Mutations in an antibody Fv against a DUF4351 protein

The surface covered by this antibody Fv was helical: a stretch rich in glutamate, arginine, alanine and glycine that ran on into isoleucine, leucine and glutamine, together with a second segment farther along the chain. It belonged to the DUF4351 domain-containing protein of Planktothrix agardhii.

Target sequence: MTQGRAEGRAEGRAEGRAEGRAEGIEIGQINLIKRQLKRQLGELNQSIEDSLSQLSSEQLSALAEAIFDFSSVGDLSSWLETNCPS

Starting Fv: VH: QVQLKESGPGILQPSQTLSLTCSFSGFSLDDDYADVSWIRQPSGKGLEWLAHILSDGDEYYNPSLKSRLKISKDTSNNQVFLKITSVDTADTATYYCVQDAMNYWGQGTSVTVSS VL: DIVLTQSPGSLAVSLGQRATISCRASESLLGKKYILLHWYQQKPGQPPKLLIYRASTRASGIPDRFSGSGSRTDFTLTINPVEADDVATYYCQQFRGSSDTFGAGTKLEIK

Modelled complex:
Amino acid sequence: MTQGRAEGRAEGRAEGRAEGRAEGIEIGQINLIKRQLKRQLGELNQSIEDSLSQLSSEQLSALAEAIFDFSSVGDLSSWLETNCPS
Amino acid sequence: QVQLKESGPGILQPSQTLSLTCSFSGFSLDDDYADVSWIRQPSGKGLEWLAHILSDGDEYYNPSLKSRLKISKDTSNNQVFLKITSVDTADTATYYCVQDAMNYWGQGTSVTVSS
Amino acid sequence: DIVLTQSPGSLAVSLGQRATISCRASESLLGKKYILLHWYQQKPGQPPKLLIYRASTRASGIPDRFSGSGSRTDFTLTINPVEADDVATYYCQQFRGSSDTFGAGTKLEIK
Repeated sequence: MTQGRAEGRAEGRAEGRAEGRAEGIEIGQINLIKRQLKRQLGELNQSIEDSLSQLSSEQLSALAEAIFDFSSVGDLSSWLETNCPS
Repeated sequence: QVQLKESGPGILQPSQTLSLTCSFSGFSLDDDYADVSWIRQPSGKGLEWLAHILSDGDEYYNPSLKSRLKISKDTSNNQVFLKITSVDTADTATYYCVQDAMNYWGQGTSVTVSS
Repeated sequence: DIVLTQSPGSLAVSLGQRATISCRASESLLGKKYILLHWYQQKPGQPPKLLIYRASTRASGIPDRFSGSGSRTDFTLTINPVEADDVATYYCQQFRGSSDTFGAGTKLEIK
């Protein structure tokens, strides 16, 4: 009797697809910025990665412009402290 | 930095199969949220969604066209494909690939089905 | 399929004034967590560009004179003040249904 369970899973996947697409825009932006930062500055520690994941859309836009001025992870950390105080 | 480039045949005849390729740079199809859609637009008309392939490989299709569509990907070459079988003049359009998470669009490729 | 009805089909607005574009959905676009509607701008010869996602959140790089509202079936894109660079066609898109659909578009012109 797996027919009803298979149909329920299919409906759950369709619902999750729509919600995941709505969520994914900001996640995609964060992931691309993290890739660029890693290419430019090297590995980022978990604390910095977590801070990047908390940024709003407007903060992400500002970071995307500021990234061109960064020479070190210290520059990124300073930017985050200035623009994203807790 | 993220770039998408569509390529296709330009012109083909009715009943042929349209094959489209989307090539990515600056982004990997291995990434989480690496979902891709194909959308088309006839000249001077609106947008029509065709298909969507998720990062985990799940495929979704426009139900009015589903019997003629096949989306697939080659993650190692960072490419996504769309095939449309049995084309006719109604399939004449600009075809776009779209990286869904960032909502980046390619410039589009023009396809004309001439009788 | 969920039908999106945009109105008006076209409008002409003076520079510096407000433009209001409507999108009505045949079913609620309110999901579990998110409103499942986007707005796009398309200029001639270019692909569409995301303006507003999830009905009301501006995409990266979009100026704050663009705003969106709505929560179920009735959605509005507002441009205030209108500038010359805003001449384009605007589309709403839903992704709640089993397939995506787009509105027919609204063409904005400067009068």

All structures and outcomes came from computer modelling and scoring of the interface, with nothing measured at the bench. Residues are numbered sequentially along each chain, and those of the binder are marked VH or VL. Each variant was built on the running best, initially the starting Fv, which could not be placed reliably on the target.

1. With histidine in place of VL Tyr53 and tyrosine in place of VL Phe95, the first variant scored below the starting Fv. It put a smaller, more polar ring in the framework and added a hydroxyl in CDR-L3. Neither design had a dependable position on the target, so contacts could not explain the difference.

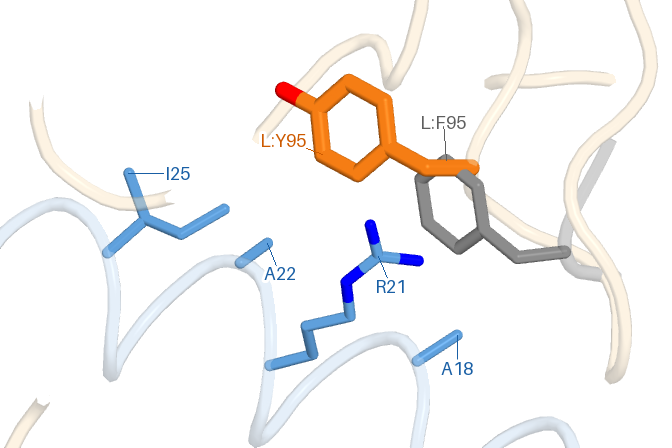
Tyrosine in place of VL Phe95, with the old side chain gray, the new one orange, and target Ala18, Arg21, Ala22 and Ile25 blue. Only one of the repeated predictions is pictured each time, with dashes for its possible hydrogen bonds; the text follows the consensus of the predictions, so the two can differ.

2. Aspartate in place of VL Ser60 and leucine in place of VL Phe95 came out behind the starting Fv in the prediction. CDR-L2 acquired a negative charge, and CDR-L3 traded an aromatic ring for a branched aliphatic side chain. The binding mode remained uncertain, and neither mutation could be blamed individually.

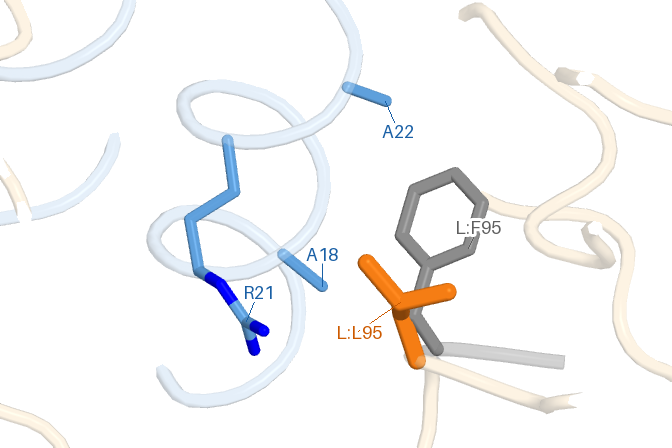
Leucine in place of VL Phe95, with target Ala18, Arg21 and Ala22.

3. The variant carrying phenylalanine in place of VL Tyr34 and asparagine in place of VL Asp100 was inferior to the starting Fv by the score. Both mutations roughly preserved shape, removing a hydroxyl from CDR-L1 and a charge from CDR-L3. Again there was no trustworthy complex to interpret.

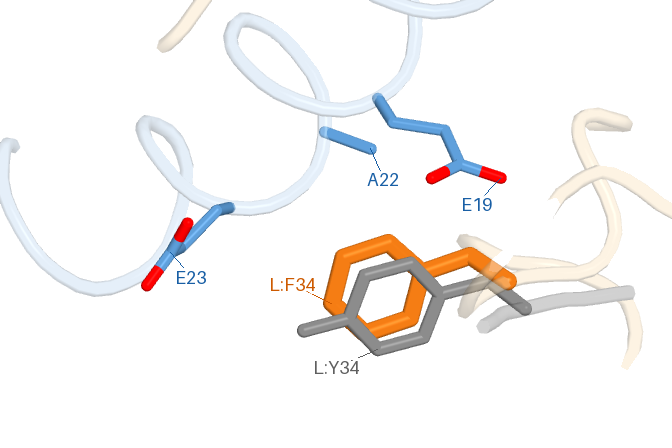
Phenylalanine in place of VL Tyr34, with target Glu19, Ala22 and Glu23.

4. Proline in place of VL Tyr34 was predicted to impair binding. Proline removes the aromatic ring and restricts the backbone, either of which might have hurt CDR-L1, but the placement was too uncertain to tell.

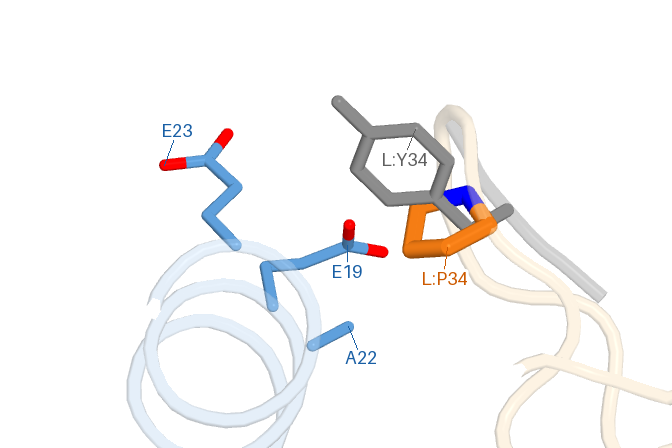
Proline in place of VL Tyr34, with target Glu19, Ala22 and Glu23.

5. Tyrosine in place of VH Phe27, combined with tryptophan in place of VL Tyr53, scored below the running best. These mutations enlarged aromatic side chains in CDR-H1 and the VL framework without settling how the Fv sat on the target. The starting sequence was retained.

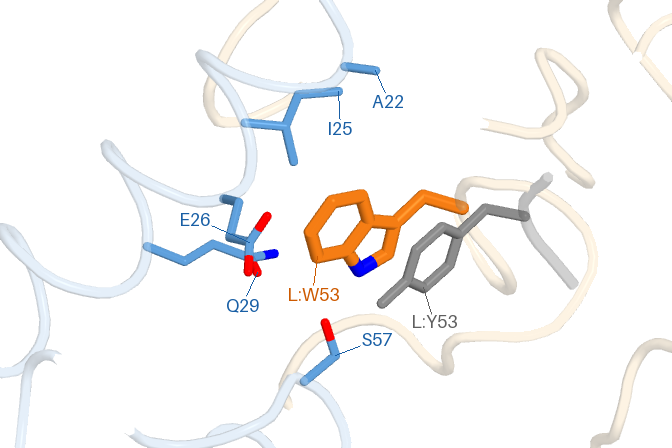
Tryptophan in place of VL Tyr53, with target Ala22, Ile25, Glu26, Gln29 and Ser57.

6. With phenylalanine in place of VH Tyr60 and glutamate in place of VL Ser98, the Fv came out ahead in the prediction. It now adopted a well-defined position. VH Phe60, in CDR-H2, lay against target Arg17, while VL Glu98, in CDR-L3, touched target Ala14 and made a backbone hydrogen bond to the same arginine. An aromatic ring can rest well along an arginine side chain, and a nearby acid may have suited its positive charge, although VL Glu98 formed no salt bridge. The contributions could not be separated, and both mutations were carried forward.

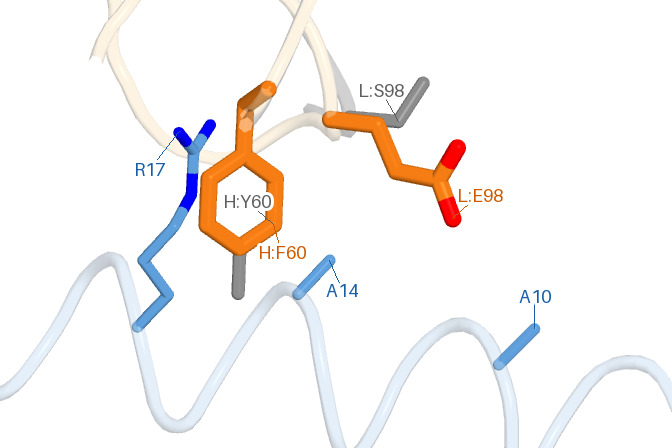
Phenylalanine in place of VH Tyr60 and glutamate in place of VL Ser98, with the old binder laid onto the new pose beside target Ala10, Ala14 and Arg17.

7. Phenylalanine in place of VL Ser60 was predicted to improve binding greatly. The serine, in CDR-L2, had offered only a backbone hydrogen bond to target Gln29. Phenylalanine kept that bond and settled against target Leu32, Ile33, Gln36, Ala64 and Ile67, a largely nonpolar patch spanning both segments of the site. Covering this patch with a hydrophobic ring was the likeliest source of the gain. Elsewhere, VL Arg54 gained a hydrogen bond to target Ser57, and VL Tyr34 lost its packing against target Glu19. This variant became the running best.

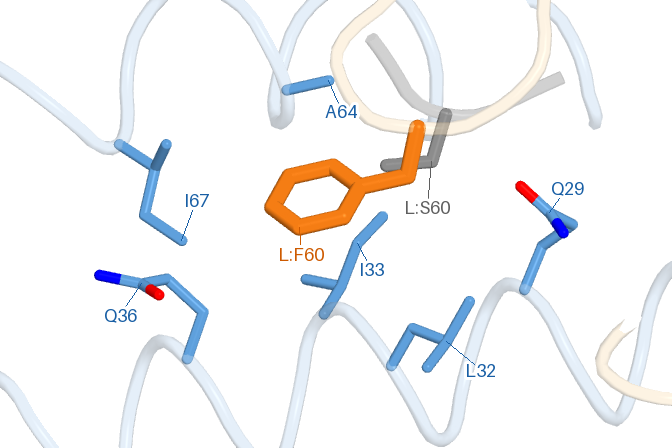
Phenylalanine in place of VL Ser60, with target Gln29, Leu32, Ile33, Gln36, Ala64 and Ile67.

8. Aspartate in place of VH Asn103 and arginine in place of VL Gly31 gave a variant that was inferior by the score. VH position 103, in CDR-H3, made no persistent target contact with either side chain. In CDR-L1, where the glycine had only grazed target Glu19, the arginine reached target Glu15 and formed a salt bridge. VL Lys32 also gained a salt bridge to target Glu19, but it and VL Lys33 lost their backbone hydrogen bonds to that residue, and VH Asp100 lost its salt bridge to target Arg21. The new ion pairs may not have repaid those losses, though an indirect cost of the aspartate was also possible. Neither mutation was kept.

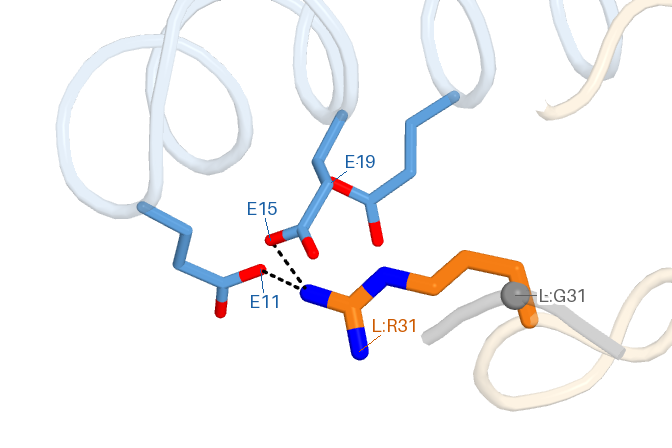
Arginine in place of VL Gly31, with target Glu11, Glu15 and Glu19.

9. Isoleucine in place of VL Tyr53 came out behind in the prediction. This framework tyrosine had lain across target Ile25, Glu26 and Gln29, and isoleucine no longer reached the glutamate. VL Leu50 also lost contact with target Ile25, and VL Arg54 lost its hydrogen bond to the backbone of target Ala22. Target Glu23 exchanged packing with VL Tyr34 for packing and a hydrogen bond with VH Tyr33. The tyrosine's particular size and shape probably helped seat its neighbours, and it was retained.

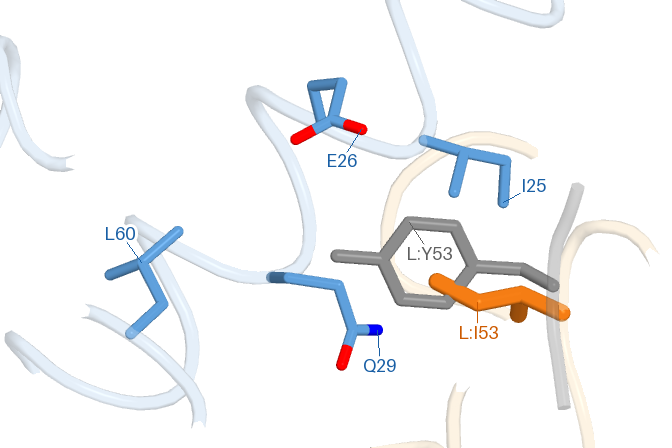
Isoleucine in place of VL Tyr53, with target Ile25, Glu26, Gln29 and Leu60.

10. The variant with histidine in place of VL Arg54 and serine in place of VL Thr57, both in CDR-L2, scored above the running best. Histidine preserved the packing against target Ala22 and Glu26 and the hydrogen bond to the alanine's backbone. It gave up the arginine's salt bridge to target Glu26 and hydrogen bond to target Ser57. However, the new VL serine bonded to target Ser57, which the threonine had only brushed. VL Tyr34 took over from VL Tyr53 in packing against target Glu26, and VL Leu36 lost contact with target Ala18. The smaller pair may have fitted this surface more comfortably, though neither mutation was tested alone. Both were carried forward.

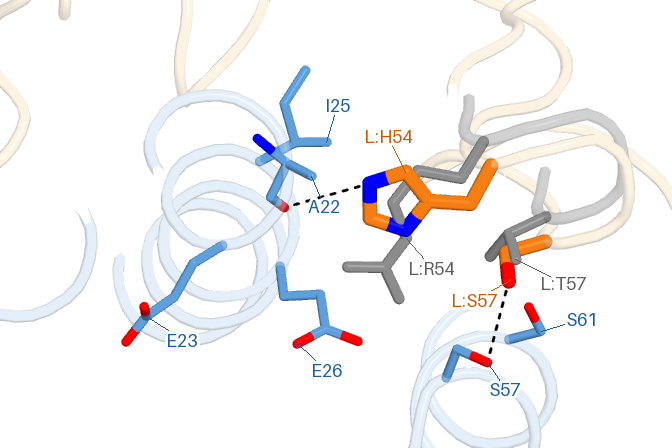
Histidine in place of VL Arg54 and serine in place of VL Thr57, with target Ala22, Glu23, Ile25, Glu26, Ser57 and Ser61.

11. Phenylalanine in place of VL Tyr34, this time on its own, scored about level with the running best. The ring still covered target Ala22, Glu23 and Glu26. The tyrosine's hydrogen bond to target Glu26 disappeared, while VL His54 formed one to that glutamate. The hydroxyl thus seemed dispensable, perhaps because the histidine compensated. The running best kept its tyrosine.

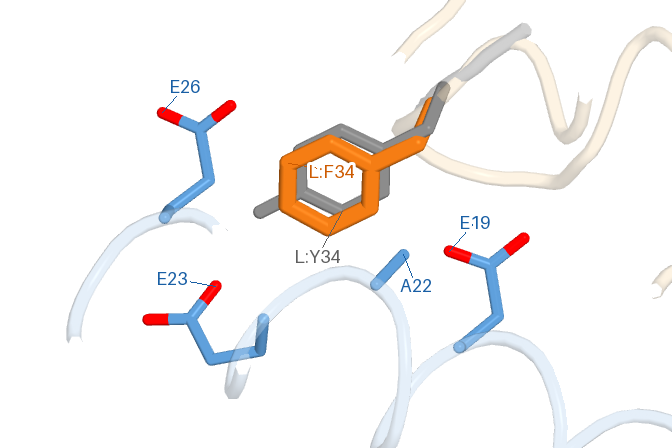
Phenylalanine in place of VL Tyr34, with target Glu19, Ala22, Glu23 and Glu26.

12. With glutamate in place of VH Ala101, the Fv was superior by the score. This CDR-H3 position rested against target Gly24 both before and after. VL Leu36 regained target Ala18, but VH Phe60 lost its packing against target Arg13, and salt bridges disappeared between VH Asp100 and target Arg21 and between VL Asp100 and target Arg17. These contacts did not readily explain the gain. The glutamate was carried forward.

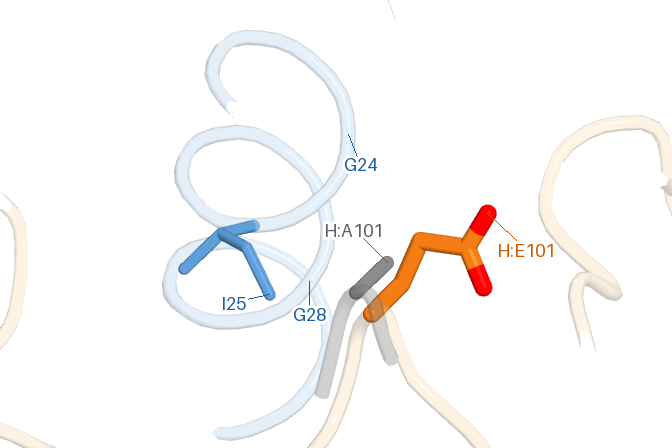
Glutamate in place of VH Ala101, with target Gly24, Ile25 and Gly28.

13. Arginine in place of VL His54 and serine in place of VL Phe60, both returns to the starting residue, came out far behind in the prediction. Arginine recovered its salt bridge to target Glu26, though not its packing there. Serine only skimmed target Gln29, losing the backbone hydrogen bond and the contacts with target Leu32, Ile33, Gln36 and Ala64. Contacts shifted widely: VH Leu54 met target Arg17, for example, while VH Gly26 lost its backbone hydrogen bond to target Arg35. Given variant 7, removal of the ring was probably the main cost, although the arginine may have contributed. The variant was dropped.

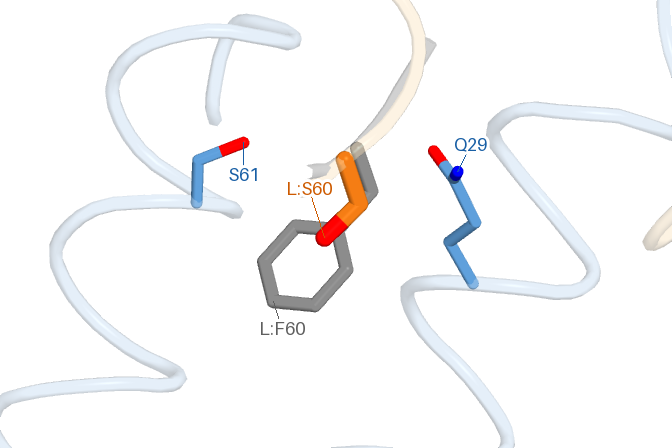
Serine in place of VL Phe60, with the old binder laid onto the new pose beside target Gln29 and Ser61.

14. Glycine in place of VL Tyr34, together with serine in place of VL Phe60, was predicted to impair binding severely. Glycine made no lasting contact where the tyrosine had covered target Ala22, Glu23 and Glu26, and serine again only grazed target Gln29. New contacts, including a salt bridge from VH Asp58 to target Arg13, apparently could not make up for the missing rings. The glycine's share of the loss could not be isolated, and the running best stood.

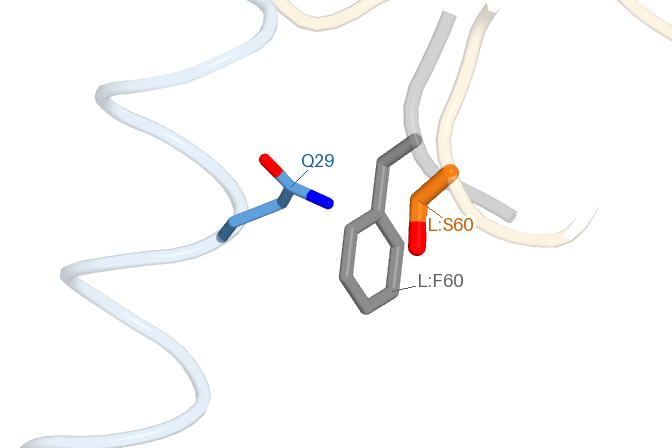
Serine in place of VL Phe60, with the old binder laid onto the new pose beside target Gln29.

15. Phenylalanine in place of VH Tyr104 left predicted binding essentially unchanged. Either ring at this CDR-H3 position lay against target Leu32, suggesting that the hydroxyl added little to a nonpolar contact. The tyrosine was retained.

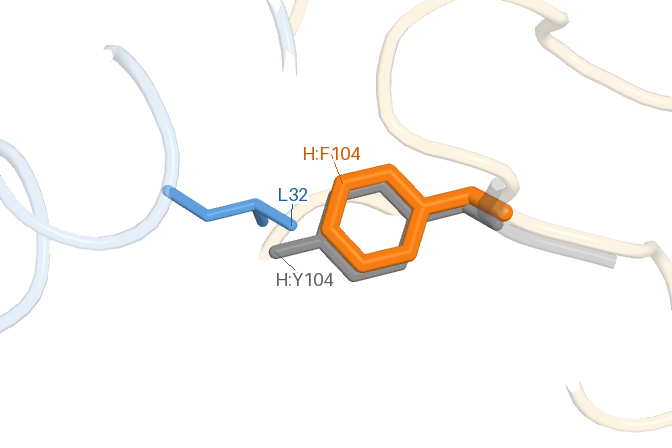
Phenylalanine in place of VH Tyr104, with target Leu32.

The best design overall was variant 12, which scored far above the starting Fv and had a confidently predicted interface. Its new residues were Phe60 and Glu101 in VH, and His54, Ser57, Phe60 and Glu98 in VL.

Final Fv: VH: QVQLKESGPGILQPSQTLSLTCSFSGFSLDDDYADVSWIRQPSGKGLEWLAHILSDGDEFYNPSLKSRLKISKDTSNNQVFLKITSVDTADTATYYCVQDEMNYWGQGTSVTVSS VL: DIVLTQSPGSLAVSLGQRATISCRASESLLGKKYILLHWYQQKPGQPPKLLIYHASSRAFGIPDRFSGSGSRTDFTLTINPVEADDVATYYCQQFRGESDTFGAGTKLEIK

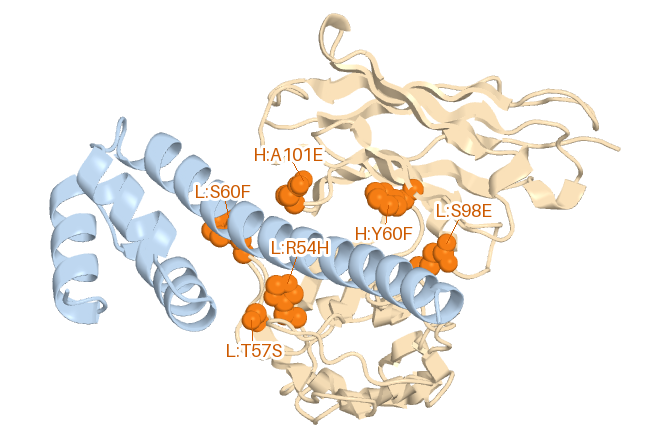
The whole final complex, with the target pale blue, the binder pale orange, and the side chains that differ from the start as orange spheres.

Against this target, the predictions most clearly favored a large hydrophobic side chain, here phenylalanine, at VL position 60, covering the patch around target Leu32, Ile33 and Ala64. Along the middle of the site they favored tyrosine at VL 53, over target Ile25 and Gln29, and accepted either tyrosine or phenylalanine at VL 34 and VH 104. They preferred VL His54 with VL Ser57 as compact hydrogen-bonding residues, and VH Phe60 with VL Glu98 beside target Arg17, each supported only as a pair. Glutamate at VH 101 was favored for reasons that remained unclear. The modelled interface also drew on positions never varied, including VH Met102 against target Gly28, Asn31, Leu32 and Arg35, and VL Arg58 paired with target Glu65.

The predictions argued against serine at VL 60, isoleucine at VL 53 and proline at VL 34, and less directly against glycine at VL 34 or disturbing the CDR-L1 backbone bonds to target Glu19. Despite the many charges on this surface, variants that gained salt bridges could fall behind while others that lost them came out ahead, so the predictions favored well-fitted aromatic packing more consistently than added charge pairs.